Scientist: How can a nanobody grip a surface that mixes aromatic rings, charges and exposed backbone, when burying polar groups costs them their water? The target is a WG repeat-containing protein from Bacteroidota.

Target sequence: MLKKTKQILTVLTLACNFGCNCSSNSLSGLSSNNIQVDREYASIILSNGEDRLKMITYDSNPKFGSKCGFVNSFGDTVINFGKYEVFDTVNFQSYAIVKGENGIHGINRNGQIMFDAYLYGDFQLDEFSDGLLRVERNGKIGFINKKGEIVIQCQFECAENFENGQAKVALECNYNSTIMNQVEMKSNNWYFINKKGNKIKTPKHSL

Starting nanobody: QVQLQESGGGLVQPGGSLRLSCAASGTTSGIDDMGWYRQAPGKERELVASIMSSGRKVYAESVEGRFTISRDNVKNTLYLQMNSLKPEDTAMYYCRDYLHNSWGQGTQVTVSS

A model of the two together, with the target as the first chain:
Amino acid sequence: MLKKTKQILTVLTLACNFGCNCSSNSLSGLSSNNIQVDREYASIILSNGEDRLKMITYDSNPKFGSKCGFVNSFGDTVINFGKYEVFDTVNFQSYAIVKGENGIHGINRNGQIMFDAYLYGDFQLDEFSDGLLRVERNGKIGFINKKGEIVIQCQFECAENFENGQAKVALECNYNSTIMNQVEMKSNNWYFINKKGNKIKTPKHSL
Amino acid sequence: QVQLQESGGGLVQPGGSLRLSCAASGTTSGIDDMGWYRQAPGKERELVASIMSSGRKVYAESVEGRFTISRDNVKNTLYLQMNSLKPEDTAMYYCRDYLHNSWGQGTQVTVSS
């Protein structure tokens, strides 16, 4: 029996049990509020000796849009079924990429959003390059490691993948598409950073 | 399943303006990651503009500076303001919802000299 799931839900319900407190209707109904809305982002919760969270679903072949939840190695529900949907195959040790109602997100082991997925090209999930992955917070690009920790804070409007310990980034950037639906990043202010996010001189091998 | 309905197309002279609308229904969460595509006869469908939940906008180079994508999350409606229209903008324009992989049926834009 999943009594711990009831306790988790009860705590969340009690924390929001004011008549007008967490109503999405009162917060989402004004266009001026949407202009300044920054998403609150949670921190990573590293797996400390625990097994991967296991996805639960009613679909025998989970696919994009299948409703899911997550359980721990003891069988306790940690993230309730239907809070998120499958985006891709999930290997949930410290974070997972899931489909939410309002985007594609990286979530921690408590189901809290840590970042938005960086989607390149025509809505394709990015991949790790040189051990780092591009992610977004509030439309700015940063980088996570394979544990899901943000190691370069989200600050860039454009960023290329890391290659040979370096990435080309820009604080001001425009995005354009070509005839073949390829997305190009354009800036007059490109510079290089190392894996710690520190600016470096233009490398000779980047030619 | 999300359903998308485009409107606002029509016949217009070069240099004119049109505003396309795409109304979304069948969703309680609203719209977020959205795009406009167009397809001229004999050509492949191409991305015209997109807007992500982050607010990031992408424009085709051929329309940058002339077209503006926006959305109204209260009305669940995506817009494309098209200014300084050219004959090469003539196409069927489609709305897309990325998260639901849904397409509208299209609205025709014809720019005739």

Colleague: Every structure and effect on binding here comes from a model, with no measurement behind it. Numbering is sequential along each chain, and mutations are always in the binder.

Scientist: The first step pairs Ser53Glu in CDR2 with Tyr98Val in CDR3.

Colleague: The pair is predicted to be deleterious. Ser53 only grazed the target, while Tyr98 rested on target Phe123. The variant has no reliable pose, so I can't separate the added charge from the lost ring.

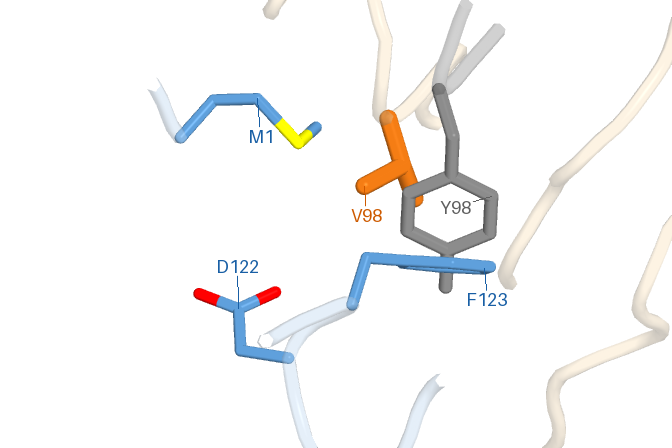
Tyr98Val near target Asp122 and Phe123, with the old side chain gray, the new one orange and target residues blue. In every panel, a dashed line is a polar contact in that particular model; only those that persist from model to model count as bonds in the text.

Scientist: What about Asp32Ser in CDR1, with Val58Ile in CDR2?

Colleague: Together they are predicted to be neutral. The pose shifts, but Ser32 still touches target Asn102, and Ile58 keeps target Tyr175 and Asn176 while trading Val183 for Ser177. We keep the starting design.

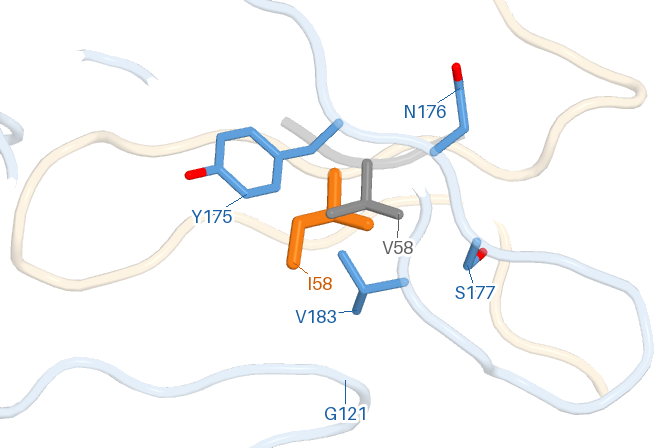
Val58Ile beside target Tyr175, Asn176, Ser177 and Val183.

Scientist: And Tyr59Phe in CDR2, with Tyr98Asn and Leu99Asn in CDR3?

Colleague: They are predicted to be tolerated, with no gain, so we leave them out. Position 59 hydrogen-bonds to target residues 175 to 177 through its backbone, which needs no hydroxyl. Asn98 lets go of target Phe123, while Asn99 keeps it and swaps target Lys99 and Ile104 for Phe64.

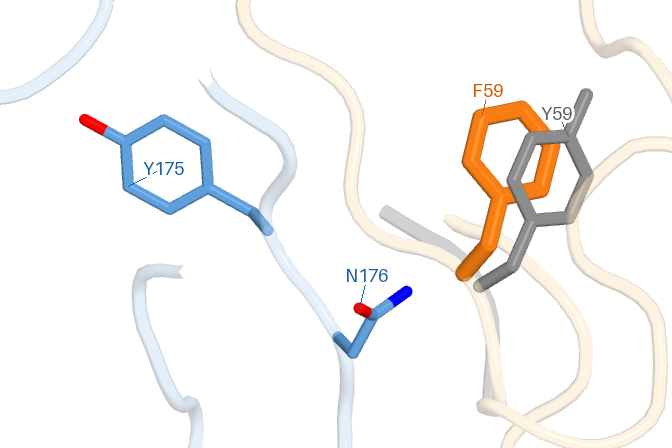
Tyr59Phe beside target Tyr175 and Asn176.

Scientist: Asp32Asn on its own?

Colleague: That is predicted to stabilize the complex, and it becomes the current lead. The pose shifts, yet both residues lie against target Asn102, so contacts don't explain it. An amide may suit the neighborhood of acidic target Glu101, although the pair containing uncharged Ser32 gained nothing.

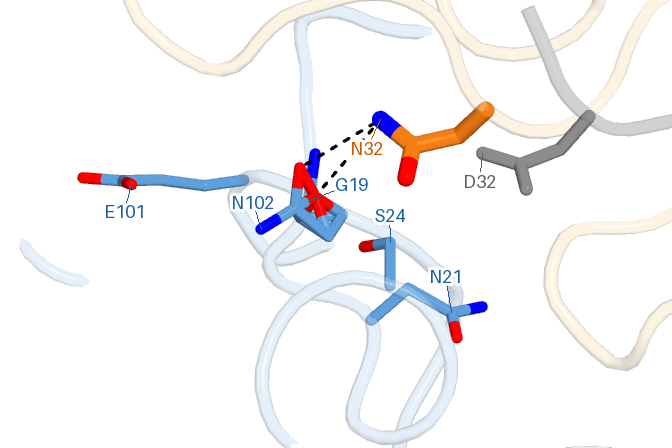
Asp32Asn near target Glu101 and Asn102.

Scientist: Next door, Asp33Glu?

Colleague: It is predicted to destabilize the complex. The longer acid still meets target Phe123, and hydrogen bonds even appear elsewhere, so the contacts leave the loss unexplained.

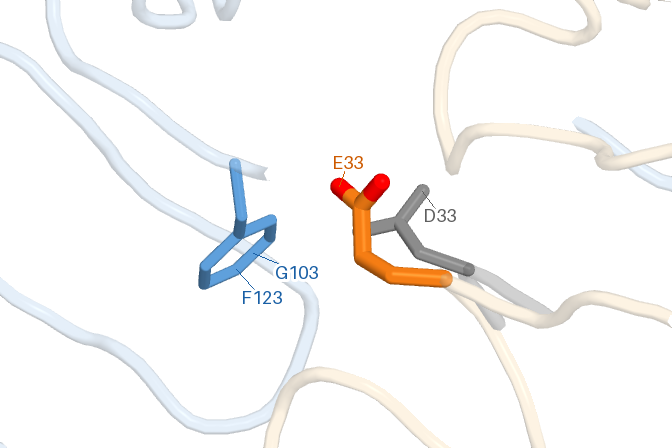
Asp33Glu near target Gly103 and Phe123.

Scientist: Take Arg56His in CDR2, plus Arg96Lys and Tyr98Lys in CDR3.

Colleague: These are predicted to be severely damaging, and no dependable pose emerges. Arg56 formed a salt bridge with target Glu136 and lay against Tyr175, which a shorter, mostly neutral histidine would struggle to copy. But the ring against target Phe123 goes too, and Arg96 was near target Asp122, so the cause is unresolved.

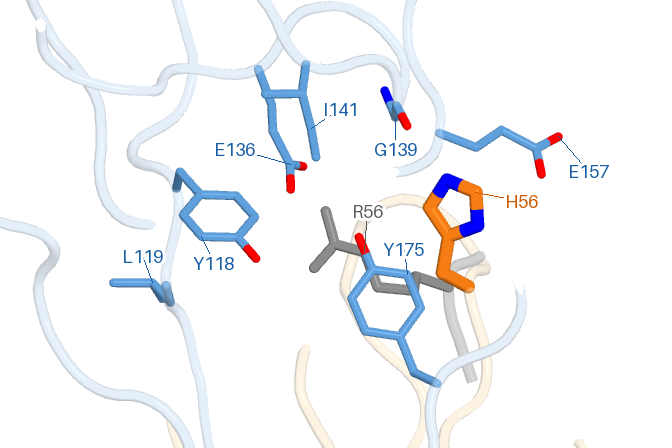
Arg56His overlaid on the earlier pose, near target Glu136 and Tyr175.

Scientist: How does Tyr59Phe fare with Leu99Phe?

Colleague: The combination is predicted to be beneficial and becomes the current lead. Leu99 touched target residues 102 to 104. Phe99 reaches a pocket lined by target Phe64, Gly65, Glu85, Phe87, Lys99, Ile104 and Phe123. Since Phe59 keeps the same backbone bonds, I suspect the new aromatic packing, though it isn't isolated.

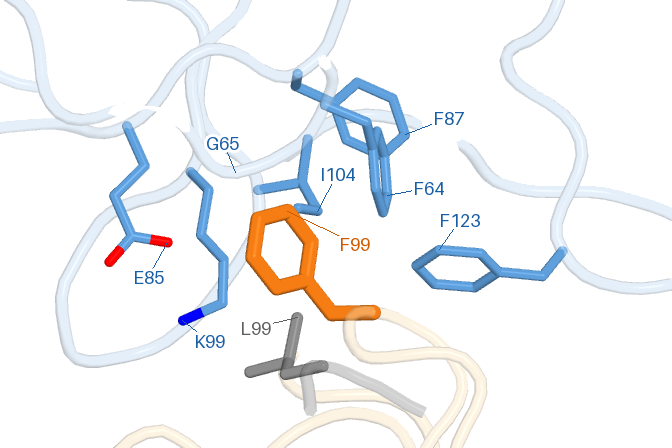
Leu99Phe among target Phe64, Phe87, Ile104 and Phe123.

Scientist: Then Tyr98Trp?

Colleague: It is predicted to destabilize the complex greatly. Tryptophan adds target Phe87, Ile104 and Leu119 to the Phe123 contact, but the pose shifts. Binder Phe99 loses target Gly65, and binder Leu47 loses target Ser177. The larger ring may crowd its neighbor's pocket.

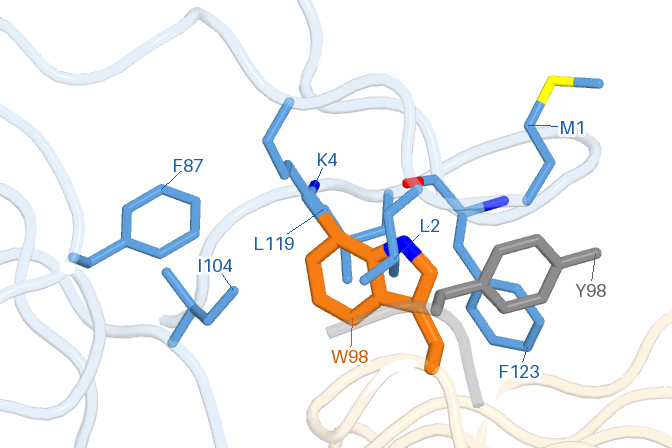
Tyr98Trp among target Phe87, Ile104, Leu119 and Phe123.

Scientist: What does Asp33Leu do?

Colleague: That mutation is predicted to be strongly deleterious. Leucine touches target Leu119 as well as Phe123, yet the binder moves and its Phe99 again leaves target Gly65. With glutamate also unfavorable, this position may need a short polar side chain.

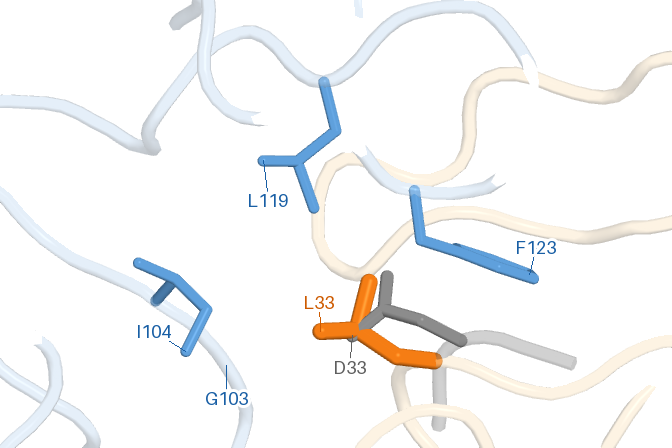
Asp33Leu near target Leu119 and Phe123.

Scientist: Consider Gly30Arg in CDR1, with Ser53Arg and Phe99Tyr.

Colleague: The trio is predicted to be highly damaging. Gly30 skimmed target Lys99 and Glu101, Ser53 skimmed target residues 102 to 104, and Phe99 filled the pocket. Long cations may fit poorly where small residues sat, but without a trustworthy pose that is a guess.

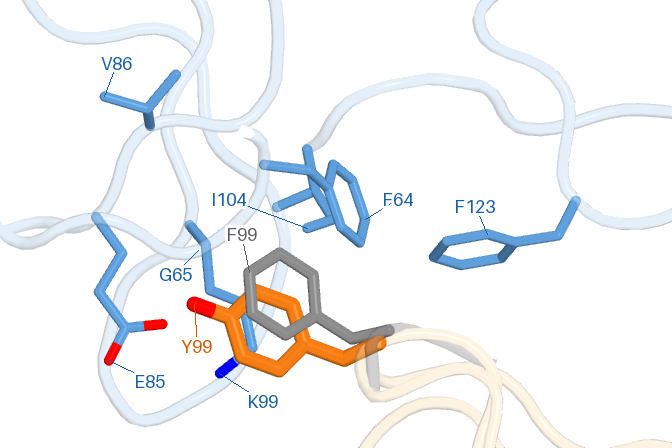
Phe99Tyr overlaid on the earlier pose, near target Phe64, Gly65 and Val86.

Scientist: Gly30Leu with Tyr98Leu?

Colleague: They are predicted to destabilize the complex substantially. Leu30 finds no lasting partner, Leu98 only brushes target Phe123, and binder Phe99 slips off target Gly65. Leucine may be a poor substitute for the flat tyrosine ring, though either mutation could contribute.

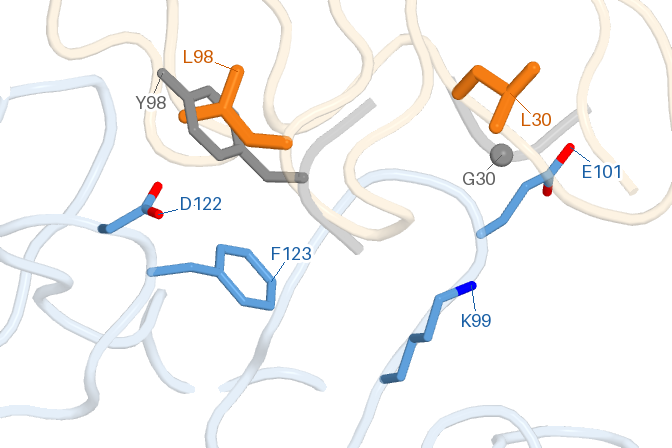
Tyr98Leu and Gly30Leu with target Lys99, Glu101, Asp122 and Phe123.

Scientist: Now Gly30Tyr, Lys57Met in CDR2, and Phe99Tyr.

Colleague: This set is predicted to be advantageous, and all three enter the current lead. Tyr30 lies against target Glu101 and bonds through its backbone to target Lys99. Met57, like the lysine, hardly meets target Tyr175. Tyr99 keeps much of the aromatic packing and adds hydrogen bonds to the backbone of target Gly65 and Val86, which plausibly repay burying a hydroxyl. Credit is shared, but the earlier trio's loss now points toward its arginines.

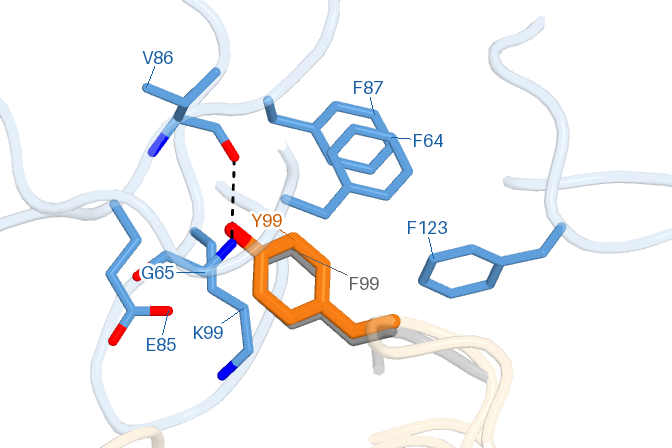
Phe99Tyr among target Phe64, Gly65, Val86 and Phe87.

Scientist: What follows from Val58Glu and Tyr99Met?

Colleague: They are predicted to be damaging. The binder docks differently, with Glu58 at target Tyr120 and Gly121, away from the strand around Tyr175 that valine covered. Met99 retains target Phe123 but gives up Phe64, Phe87 and the bonds to Gly65 and Val86.

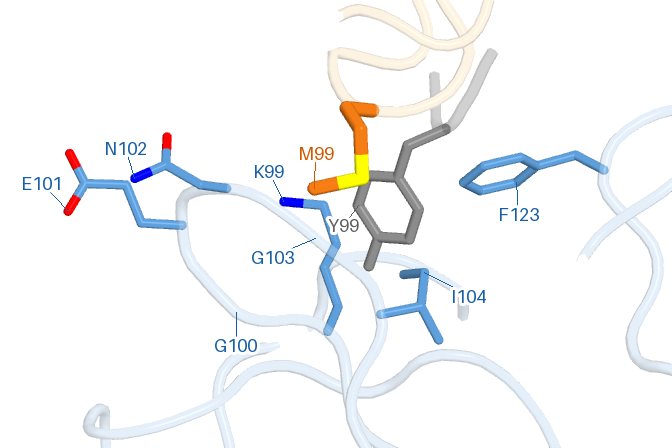
Tyr99Met near target Lys99, Ile104 and Phe123.

Scientist: And Tyr30His with Ser54Asn in CDR2?

Colleague: That step is predicted to be very deleterious, with no credible pose. Ser54 hydrogen-bonded to target Glu136 and paired backbones with Gly139, a close fit that asparagine might disturb. Replacing the tyrosine against target Glu101 could matter too.

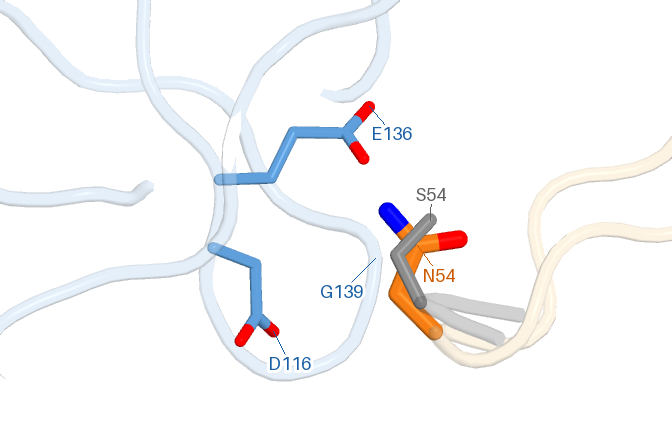
Ser54Asn overlaid on the earlier pose, near target Glu136 and Gly139.

Scientist: Suppose we combine Val58Glu, Phe59Gly and Tyr98Trp.

Colleague: They are predicted to destabilize the complex sharply. In a different pose, Glu58 moves to target Tyr120 and Gly121, and Trp98 spreads from target Phe123 into the aromatic pocket. Gly59 loses the backbone pairing with the target strand, perhaps partly because glycine is so flexible.

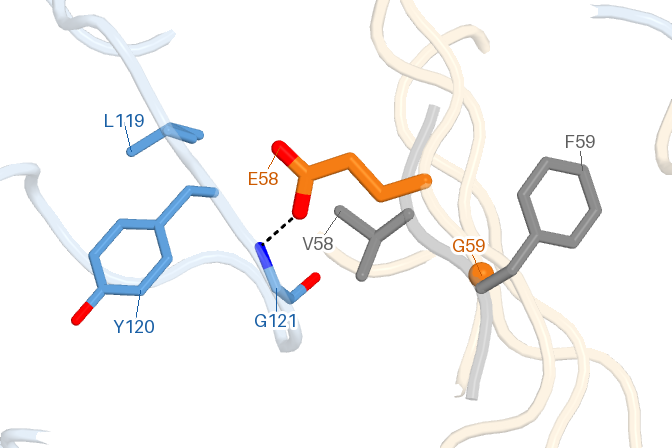
Val58Glu and Phe59Gly near target Leu119, Tyr120 and Gly121, with the old binder overlaid on the new pose.

Scientist: Tyr30Arg and Ser53Leu?

Colleague: The pair is predicted to be heavily damaging. Arg30 only grazes target Glu101 and loses the backbone bond to target Lys99, while Leu53 gains no real packing. Binder Ser29 and Asn32 also lose hydrogen bonds, suggesting that CDR1 is unseated.

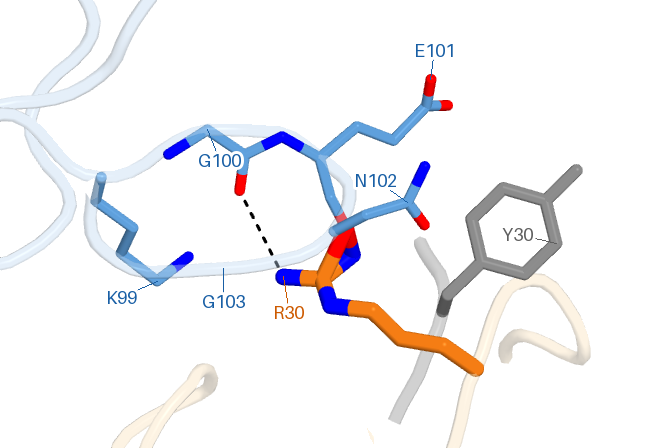
Tyr30Arg near target Lys99, Glu101 and Asn102, with the old binder overlaid on the new pose.

Scientist: What about Val58Glu and Tyr98Trp, keeping Phe59?

Colleague: This is also predicted to be strongly deleterious, so the large loss doesn't require Gly59. Trp98 again enters the pocket, and Glu58 again leaves the target strand. Every Glu58 variant docks differently, perhaps because a charge sits badly against target Tyr175 and Val183.

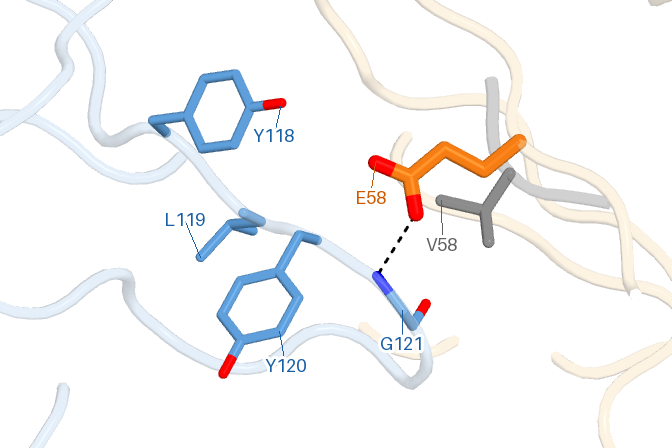
Val58Glu near target Tyr120 and Gly121, with the old binder overlaid on the new pose.

Scientist: Which design comes out best?

Colleague: The one carrying Gly30Tyr, Asp32Asn, Lys57Met, Tyr59Phe and Leu99Tyr. It is predicted to be far more favorable than the start, with a confidently modelled interface.

Final nanobody: QVQLQESGGGLVQPGGSLRLSCAASGTTSYINDMGWYRQAPGKERELVASIMSSGRMVFAESVEGRFTISRDNVKNTLYLQMNSLKPEDTAMYYCRDYYHNSWGQGTQVTVSS

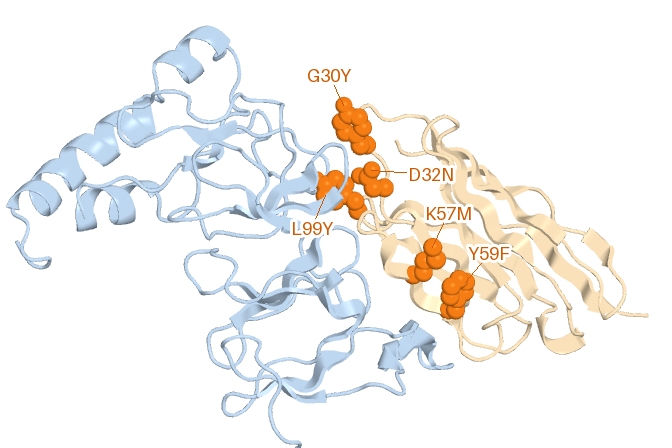
The final complex, with the target pale blue, the binder pale orange and the changed side chains as orange spheres.

Scientist: So what does this target want from a binder?

Colleague: The predictions favor an aromatic residue at binder position 99, among target Phe64, Phe87 and Phe123, with tyrosine also able to bond to the target backbone. Beside it, they favor Tyr98 and a short Asp33 against target Phe123, and Arg96 paired with target Asp122. In CDR1, Tyr30 and Asn32 suit the target stretch from Lys99 to Gly103. In CDR2, they favor Ser54 and Arg56 at target Glu136, a modest hydrophobic residue at 58, and backbone pairing from 59 to the target's Tyr175 strand.

They disfavor tryptophan at 98 and glutamate or leucine at 33. From combined mutations only, they also caution against glutamate at 58, arginine at 30 and enlarging Ser53. Extra contacts seem to help only when the existing anchors stay seated.